# A minibinder against the sheet edge and helices of GL18713

Target, GL18713 from the pseudoobscura subgroup (possibly a single domain of it): MDPFLNQPDTDYEDVEEWGEFVEVLPHNLLMPLKTGVLIDFVQEYYTLLDNPENRTRVAHFYKAKESLMTVEGLRLEGASQILETIQNLSFKKIHHIITVVDAQPTIDGGVLICVMGRLKIDDGPPFAFSQVFVLKAVGNSFFVENEIFRLSELKSP

Starting minibinder, 67 residues: GPLRLRYEDLDILVYSLRVRGRPARLLIVYPVGDPDRYVAYIQYVATGEAIEISRRLAERLARRAER

The two are predicted to dock like this:
Amino acid sequence: MDPFLNQPDTDYEDVEEWGEFVEVLPHNLLMPLKTGVLIDFVQEYYTLLDNPENRTRVAHFYKAKESLMTVEGLRLEGASQILETIQNLSFKKIHHIITVVDAQPTIDGGVLICVMGRLKIDDGPPFAFSQVFVLKAVGNSFFVENEIFRLSELKSP
Amino acid sequence: GPLRLRYEDLDILVYSLRVRGRPARLLIVYPVGDPDRYVAYIQYVATGEAIEISRRLAERLARRAER
């Protein structure tokens, strides 16, 4: 196995192009502080869920008592119940196609996130879904304090 | 296509890529309704560090990522 086959984008770092970088502070004034958390969370959360080998790792986003999730109205209180539900999905092929992500800061320094998209399970038809998260700041990290998941109508689209 | 996020009045397009083998993102950030005012960044996934880049480089990278 050629190790360079695992690095297909190395050549876009051409020396010629590095001269176009602008030296900036770690965070640009036009980029809000919470956008990094938003991007990291959305990408990681769904990447883990869509990979059966890593799916149960999403459980690290939840706390034992403080996390609350509803799935189609079913209340799951705490990481244990949420993890149990996620473990029941471990035998399914899941693919999320995200079409909308809207987010805003919360008053206590976290992020409210609304995700809309289509969910495909195994060989079944895709279903429209909506998912809401409240990420609560704890130290230099975050956890999912609140989450709502809902499928839209089965006939849509 | 890129992951599209909206944070308040900003749109953010996220393209996944690699920089010298390391996972990274091209971020295109602009006010809602005004994509011509965008600012572009390369962000390394492992550290979260973001470095502003020129529009010329950003457009080249976005075209390559969309193929």

The site has two parts. The binder's first strand pairs with the target strand running from I98 to P105, and its side chains reach the neighboring target helix at T35, L38 and I39. Further round, the binder's helix lies against a flank formed by target Y12, E17, E20 and F21.

All structures and binding effects described here are computed predictions, not measurements. Each design is compared with the template, meaning the best design up to that point.

## The first strand and the acidic flank

The first design combines L5N, R20Q and S54H. Binder L5 packs against target L38, I39 and V101, R20 touches target E13, and S54 hydrogen-bonds to target E20. Predicted affinity falls steeply, and no reliable pose emerges. Placing an amide among hydrocarbon side chains at position 5 is a plausible cause, though the other substitutions may contribute.

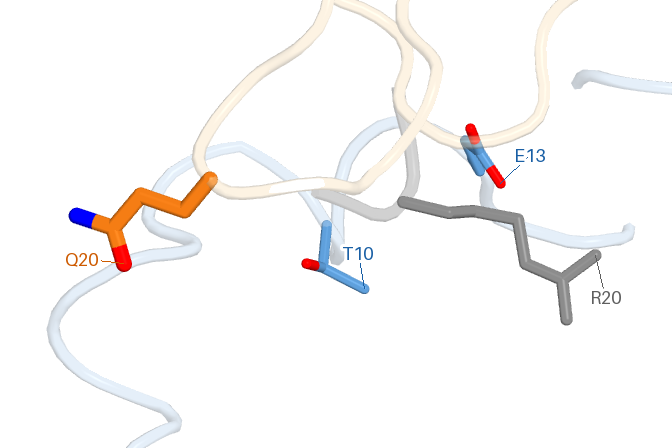
R20Q on the template's pose near target T10 and E13, with the old side chain gray, the new one orange and target residues blue. Only one of the repeated predictions is pictured each time, with dashes for its possible hydrogen bonds; only those that persist from model to model count as bonds in the text.

R56K, on its own, alters a binder helix residue that forms a salt bridge with target E20. Predicted binding is about unchanged, and the template stays. The lysine finds no lasting partner, and the binder shifts, losing some packing on target F21 and V24 while L57 reaches target W18. That salt bridge seems dispensable.

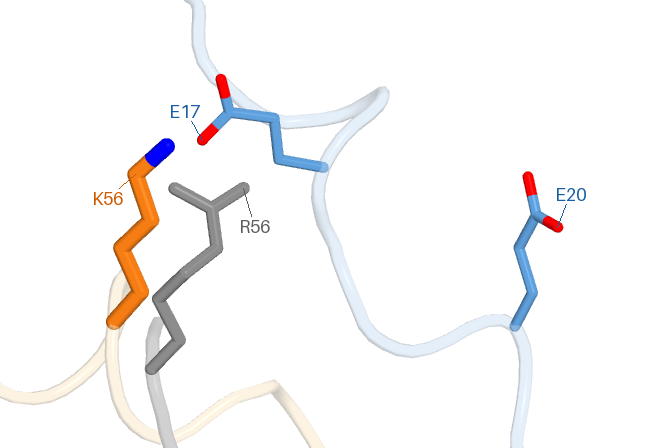
R56K beside target E17 and E20.

Next, R56K returns with I12N and V39L. Binder I12 rests on target T35, and V39 on target L30. This design is predicted to bind much more weakly and cannot be placed with confidence. Since R56K alone is neutral, suspicion falls on the loss of a nonpolar contact at 12 or on the larger side chain at 39.

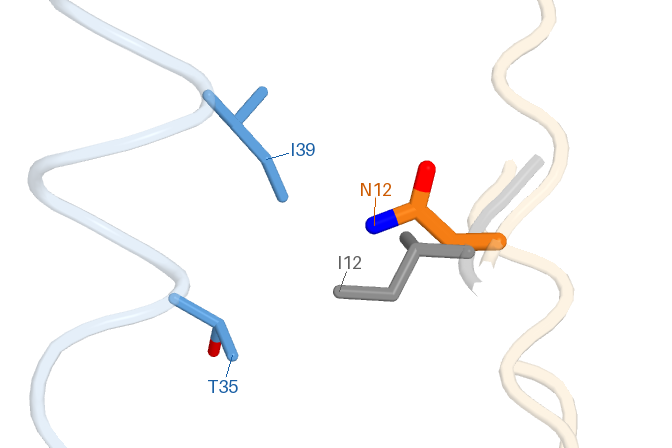
I12N on the template's pose, with target T35 and I39.

## Around target P32 and T35

L10E, Y44F and A62V come together. Binder L10 covers target P32, Y44 grazes target W18, and A62 makes no lasting contact. The design is predicted to bind worse. F44 does settle on W18, but E10 leaves P32, and binder Y7 loses both P32 and T35. A carboxylate is probably a poor cover for a proline ring, and its effect may spread to neighboring residues.

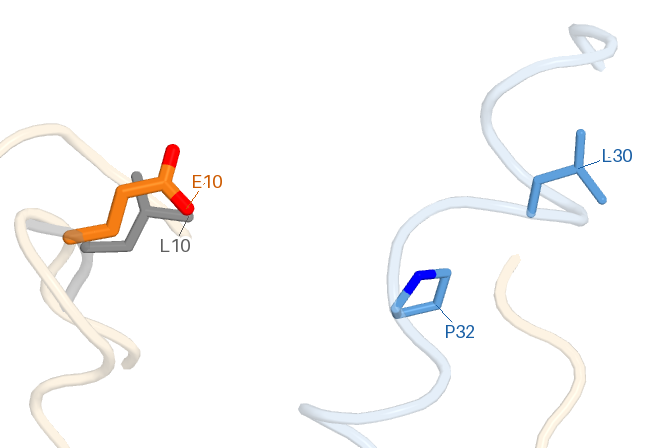
L10E near target L30 and P32.

I12E, A50E and S54E put glutamates where the binder packs on target T35, brushes V24 and hydrogen-bonds to E20, respectively. Predicted affinity drops sharply, with no dependable pose. Repulsion between binder E54 and target E20 could be responsible, as could a charge at the nonpolar position 12.

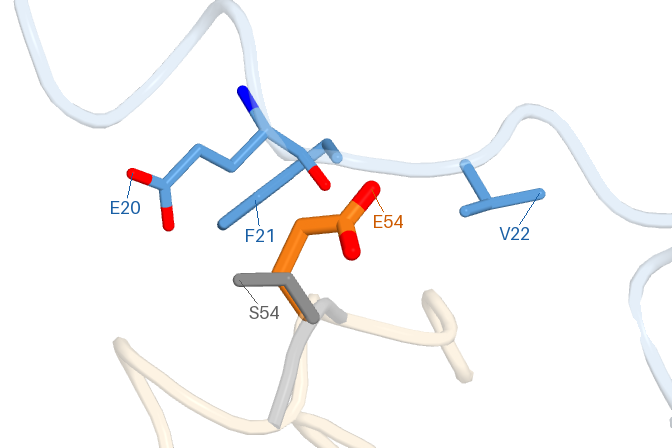
S54E on the template's pose, facing target E20, F21 and V22.

Y7R is accompanied by I42L and R60A. Binder Y7 spans the target's helix and strand, touching P32, K34, T35, L38 and A103 through P105. Binder I42 just reaches target F21, and R60 pairs with target E17. The result is predicted to bind far worse and has no settled placement. Arginine would replace a broad ring with a flexible cation near target K34, although the removed salt bridge may also count.

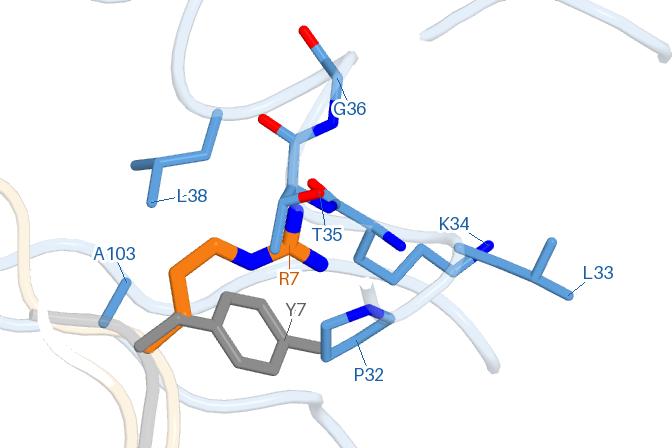
Y7R on the template's pose, among target P32, K34, T35, L38 and A103.

Y7I changes the same tyrosine, now with R20K and Y44L, at binder positions that touch target E13 and graze W18. Again predicted affinity falls a long way, and the pose is undetermined. Taken with Y7R, this suggests that position 7 needs the ring's shape as well as nonpolar character, though neither design isolates it.

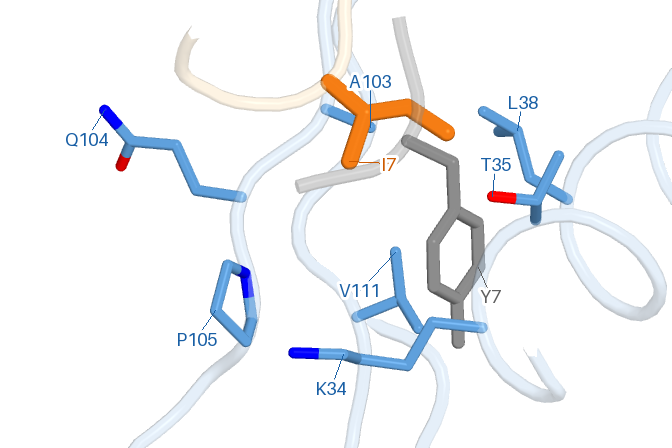
Y7I with target K34, T35, L38 and A103 through P105.

## The groove and the patch at target W18 and F21

L5F, V19M and I42Y each bring in a larger side chain. Binder L5 lies in the groove lined by target L38, I39 and V101, while V19 skims target Y12 and W18, and I42 skims F21. This design is predicted to bind more tightly and becomes the template. F5 keeps the leucine's partners and adds target V42, and both M19 and Y42 pack on W18. The pose shifts and gives up some contacts, including binder Y7 with target L38. Fuller hydrophobic packing probably outweighs those losses, but the credit cannot be divided.

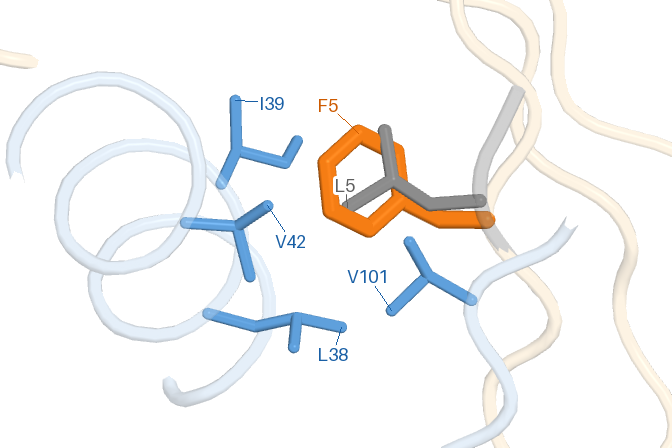
L5F among target L38, I39, V42 and V101.

L57A shortens a binder helix residue that has no persistent target contact in this template. Predicted affinity holds roughly level, so the substitution is not kept. A57 only brushes target E20, and a shift returns binder Y7 to target L38. The leucine appears to add little here.

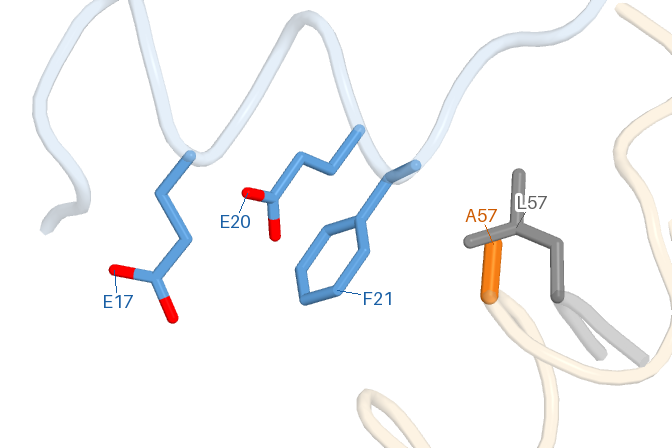
L57A near target E17, E20 and F21.

L3I moves the branch point of a binder side chain that packs on target I98. Predicted affinity rises, and this is the new template. I3 still touches I98, but the strand pairing adjusts: binder R4 gains a backbone hydrogen bond to target T99, while E8 loses its bond to A103. Binder Y7 also regains target L38. Isoleucine favors an extended backbone, so it may steady this end of the strand.

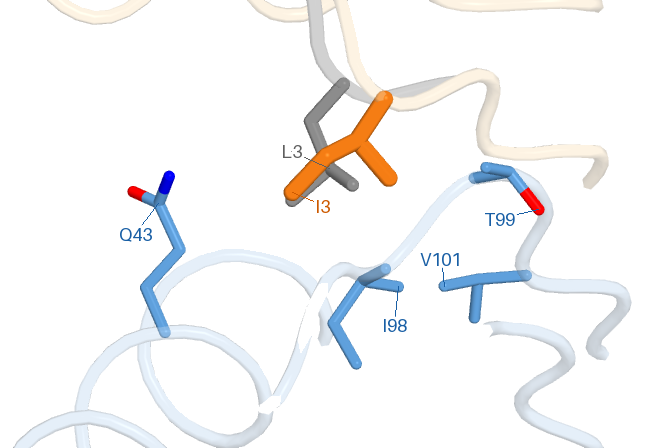
L3I with target Q43, I98, T99 and V101.

## The sheet face and the strand pairing

I12M, L27W and E52D alter the binder's sheet, where I12 packs on target T35, and L27 and E52 lightly touch target M31 and V24. The design is predicted to bind more weakly. Yet new contacts form: M12 moves to target M31, W27 packs on M31 and I39, and D52 hydrogen-bonds to target H27. Meanwhile the binder shifts, parting F5 from target V42, V14 from I39, and S16 from Q43. The new contacts seem to come at the expense of a better fit along the target helix.

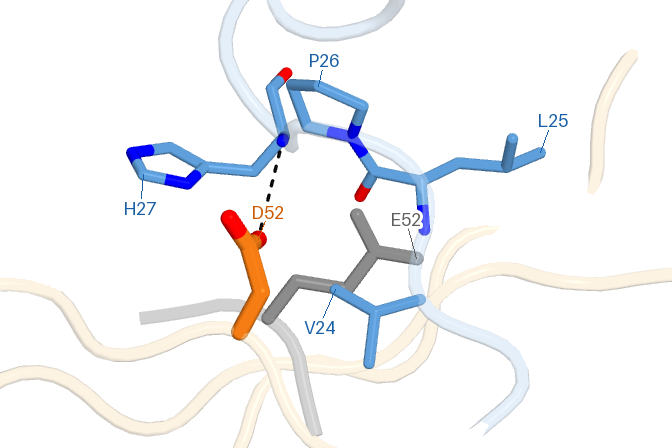
E52D beside target V24 through H27, with the old binder laid onto the new pose.

F5K, R6F and L27V follow. Binder F5 fills the groove, R6 makes backbone hydrogen bonds with target V101 and A103, and L27 grazes target M31. Predicted binding is far weaker, and no trustworthy pose remains. Burying a lysine in the groove would be costly, which makes F5K a natural suspect, though not the only one.

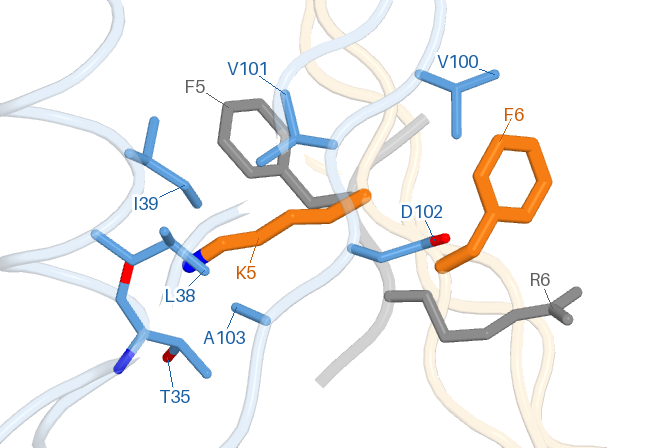
F5K and R6F on the template's pose, with target L38, I39 and V100 through A103.

R6F appears again, on the same pairing residue, with V14F and Y41W. Binder V14 packs on target I39, and Y41 is at the edge of contact with target L29. This too is predicted to bind much worse, without a convincing placement. The larger rings may crowd the interface, and with R6F common to both designs, its role stays unresolved.

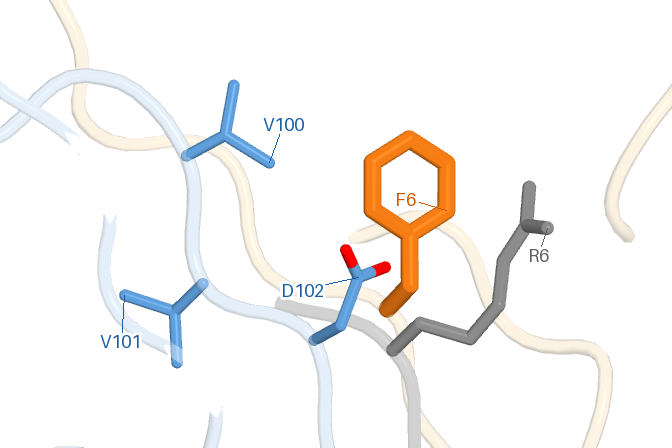
R6F beside target V100, V101 and D102.

I3L and F5L restore the starting leucines, together with A46R in a binder loop that makes no lasting contact. Binder I3 sits on target I98, and F5 reaches into the groove as far as V42. Predicted affinity falls markedly. L5 no longer touches V42, L3 turns toward target V42 and Q43, and binder R4 loses its backbone bonds to target T99 and V101, although E8 regains A103. R46 stays clear of the target, so the reversions are the likelier cause.

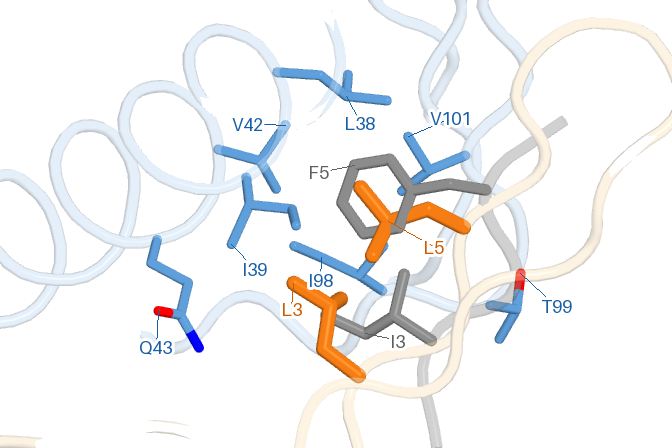
F5L and I3L among target L38, I39, V42, Q43, I98 and V101.

R4L, E8V and Y42L make up the next design. Binder R4 pairs through its backbone with target T99 and V101, E8 touches target P105, and Y42 packs on target W18. It is predicted to bind about as well as the template, which stays. L4 preserves the pairing, V8 adds a backbone bond to target A103, and L42 still covers W18, while binder Y7 slips off target L38. Backbone bonds and nonpolar cover can apparently be supplied by different side chains here.

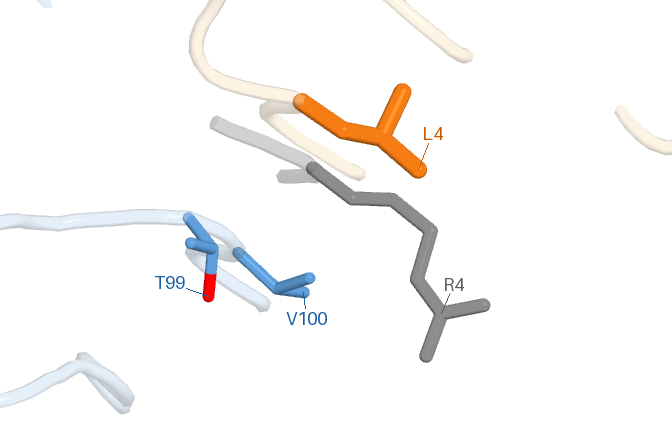
R4L alongside target T99 and V100.

## The binder helix and the strand's margins

S16Q, Y41T and L57H change a binder serine that hydrogen-bonds to target Q43, a tyrosine grazing target L29, and a leucine that now packs on target F21. The design is predicted to bind far more weakly. In a shifted pose, Q16 hardly reaches Q43, T41 loses contact, and H57 moves to target W18. The lost hydrogen bond may matter, but the contacts do not fully explain so large a fall.

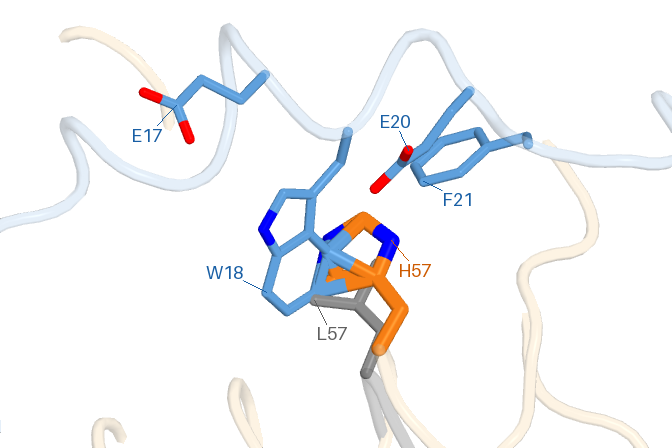
L57H near target E17, W18, E20 and F21.

R6M, R20Y and L57M replace the binder residue paired with target V101 and A103, a loop residue brushing target D11, and the leucine on target F21. Predicted affinity falls. M6 keeps the pairing and packs on target D102, Y20 only skims target D11 and Y12, and M57 trades F21 for a faint touch on W18. The pose shifts, but no contact clearly accounts for the loss.

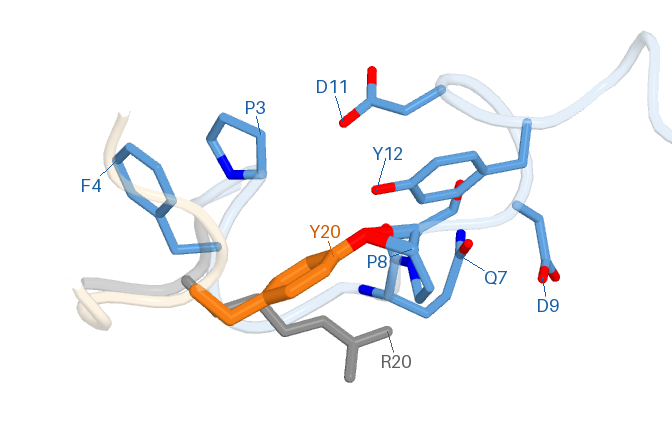
R20Y near target D9, D11 and Y12, with the old binder laid onto the new pose.

R6V and L57A revisit those pairing and F21 contacts, along with R64L at a binder position with no lasting target partner. This design is predicted to bind better and takes over as the template. V6 keeps the backbone bonds and packs on target D102, A57 makes no steady contact, and L64 brushes target Y12; binder I12 comes off target T35. Methionine also reaches D102, so that contact alone is an unlikely explanation. Valine's preference for strands may help, but none of these substitutions is isolated on this template.

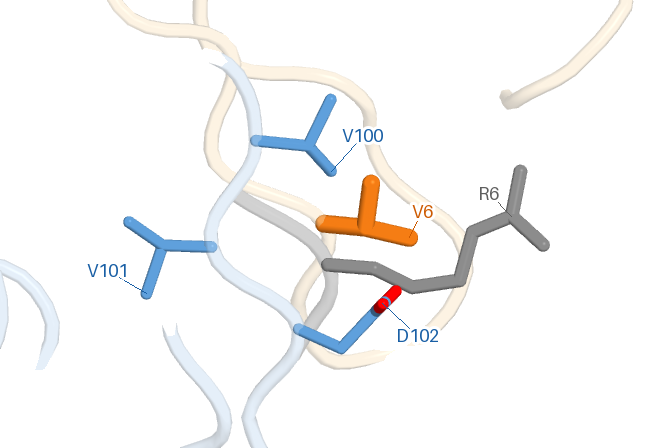
R6V beside target V100, V101 and D102.

I3Y, E8Q and I51Y alter binder residues that pack on target I98, on P32 and P105, and on F21 and V22, respectively. Predicted binding is much worse. Y3 spreads over target I98, T99 and V101 and hydrogen-bonds to Q43, but Q8 barely holds contact and Y51 leaves the target. Binder F5 also loses target V42, and Y7 loses T35. The ring at 3 may displace its neighbors, and the lost packing at 51 could add to the cost.

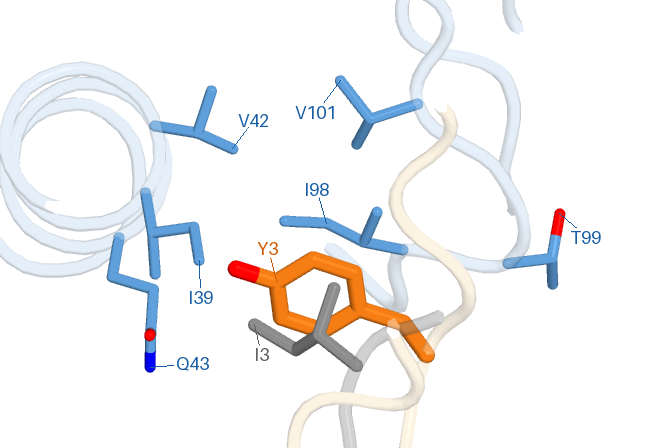
I3Y among target I39, V42, Q43, I98, T99 and V101.

## The assembled interface

The best design carries L3I, L5F, R6V, V19M, I42Y, L57A and R64L. It is predicted to bind far more tightly than the starting minibinder, with a confidently modelled interface.

Final sequence: GPIRFVYEDLDILVYSLRMRGRPARLLIVYPVGDPDRYVAYYQYVATGEAIEISRRAAERLARLAER

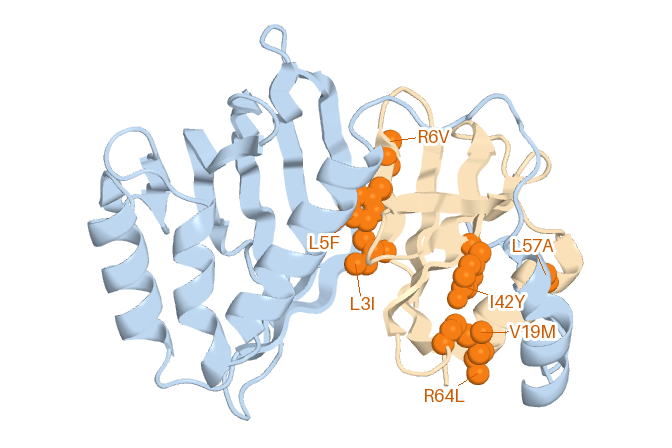
The final complex, with the target pale blue, the binder pale orange and side chains that differ from the start as orange spheres.

## What the target wants

The predictions favor a binder strand whose positions 4 and 6 pair through the backbone with target T99, V101 and A103. Position 4 accepts arginine or leucine, and valine suits 6. The intervening side chains appear to carry the packing: isoleucine at 3 on target I98, phenylalanine at 5 between L38, I39, V42 and V101, and tyrosine at 7 across P32, T35, L38 and A103. Only the isoleucine is supported by a substitution made alone.

Around this core, the favored design keeps aliphatic residues at binder 10, 14 and 51, against target P32, I39 and F21. Binder S16 and R25 hydrogen-bond to target Q43, and R25 forms a salt bridge with target D40. Binder helix positions 56 and 57 seem less demanding.

The predictions argue against polar or charged residues at binder 5, 10 and 12, against losing the ring at 7, and against large rings at 3, 6, 14 and 27, though these warnings all come from combined substitutions. New contacts tend to bring no predicted gain when they pull binder F5 away from target V42.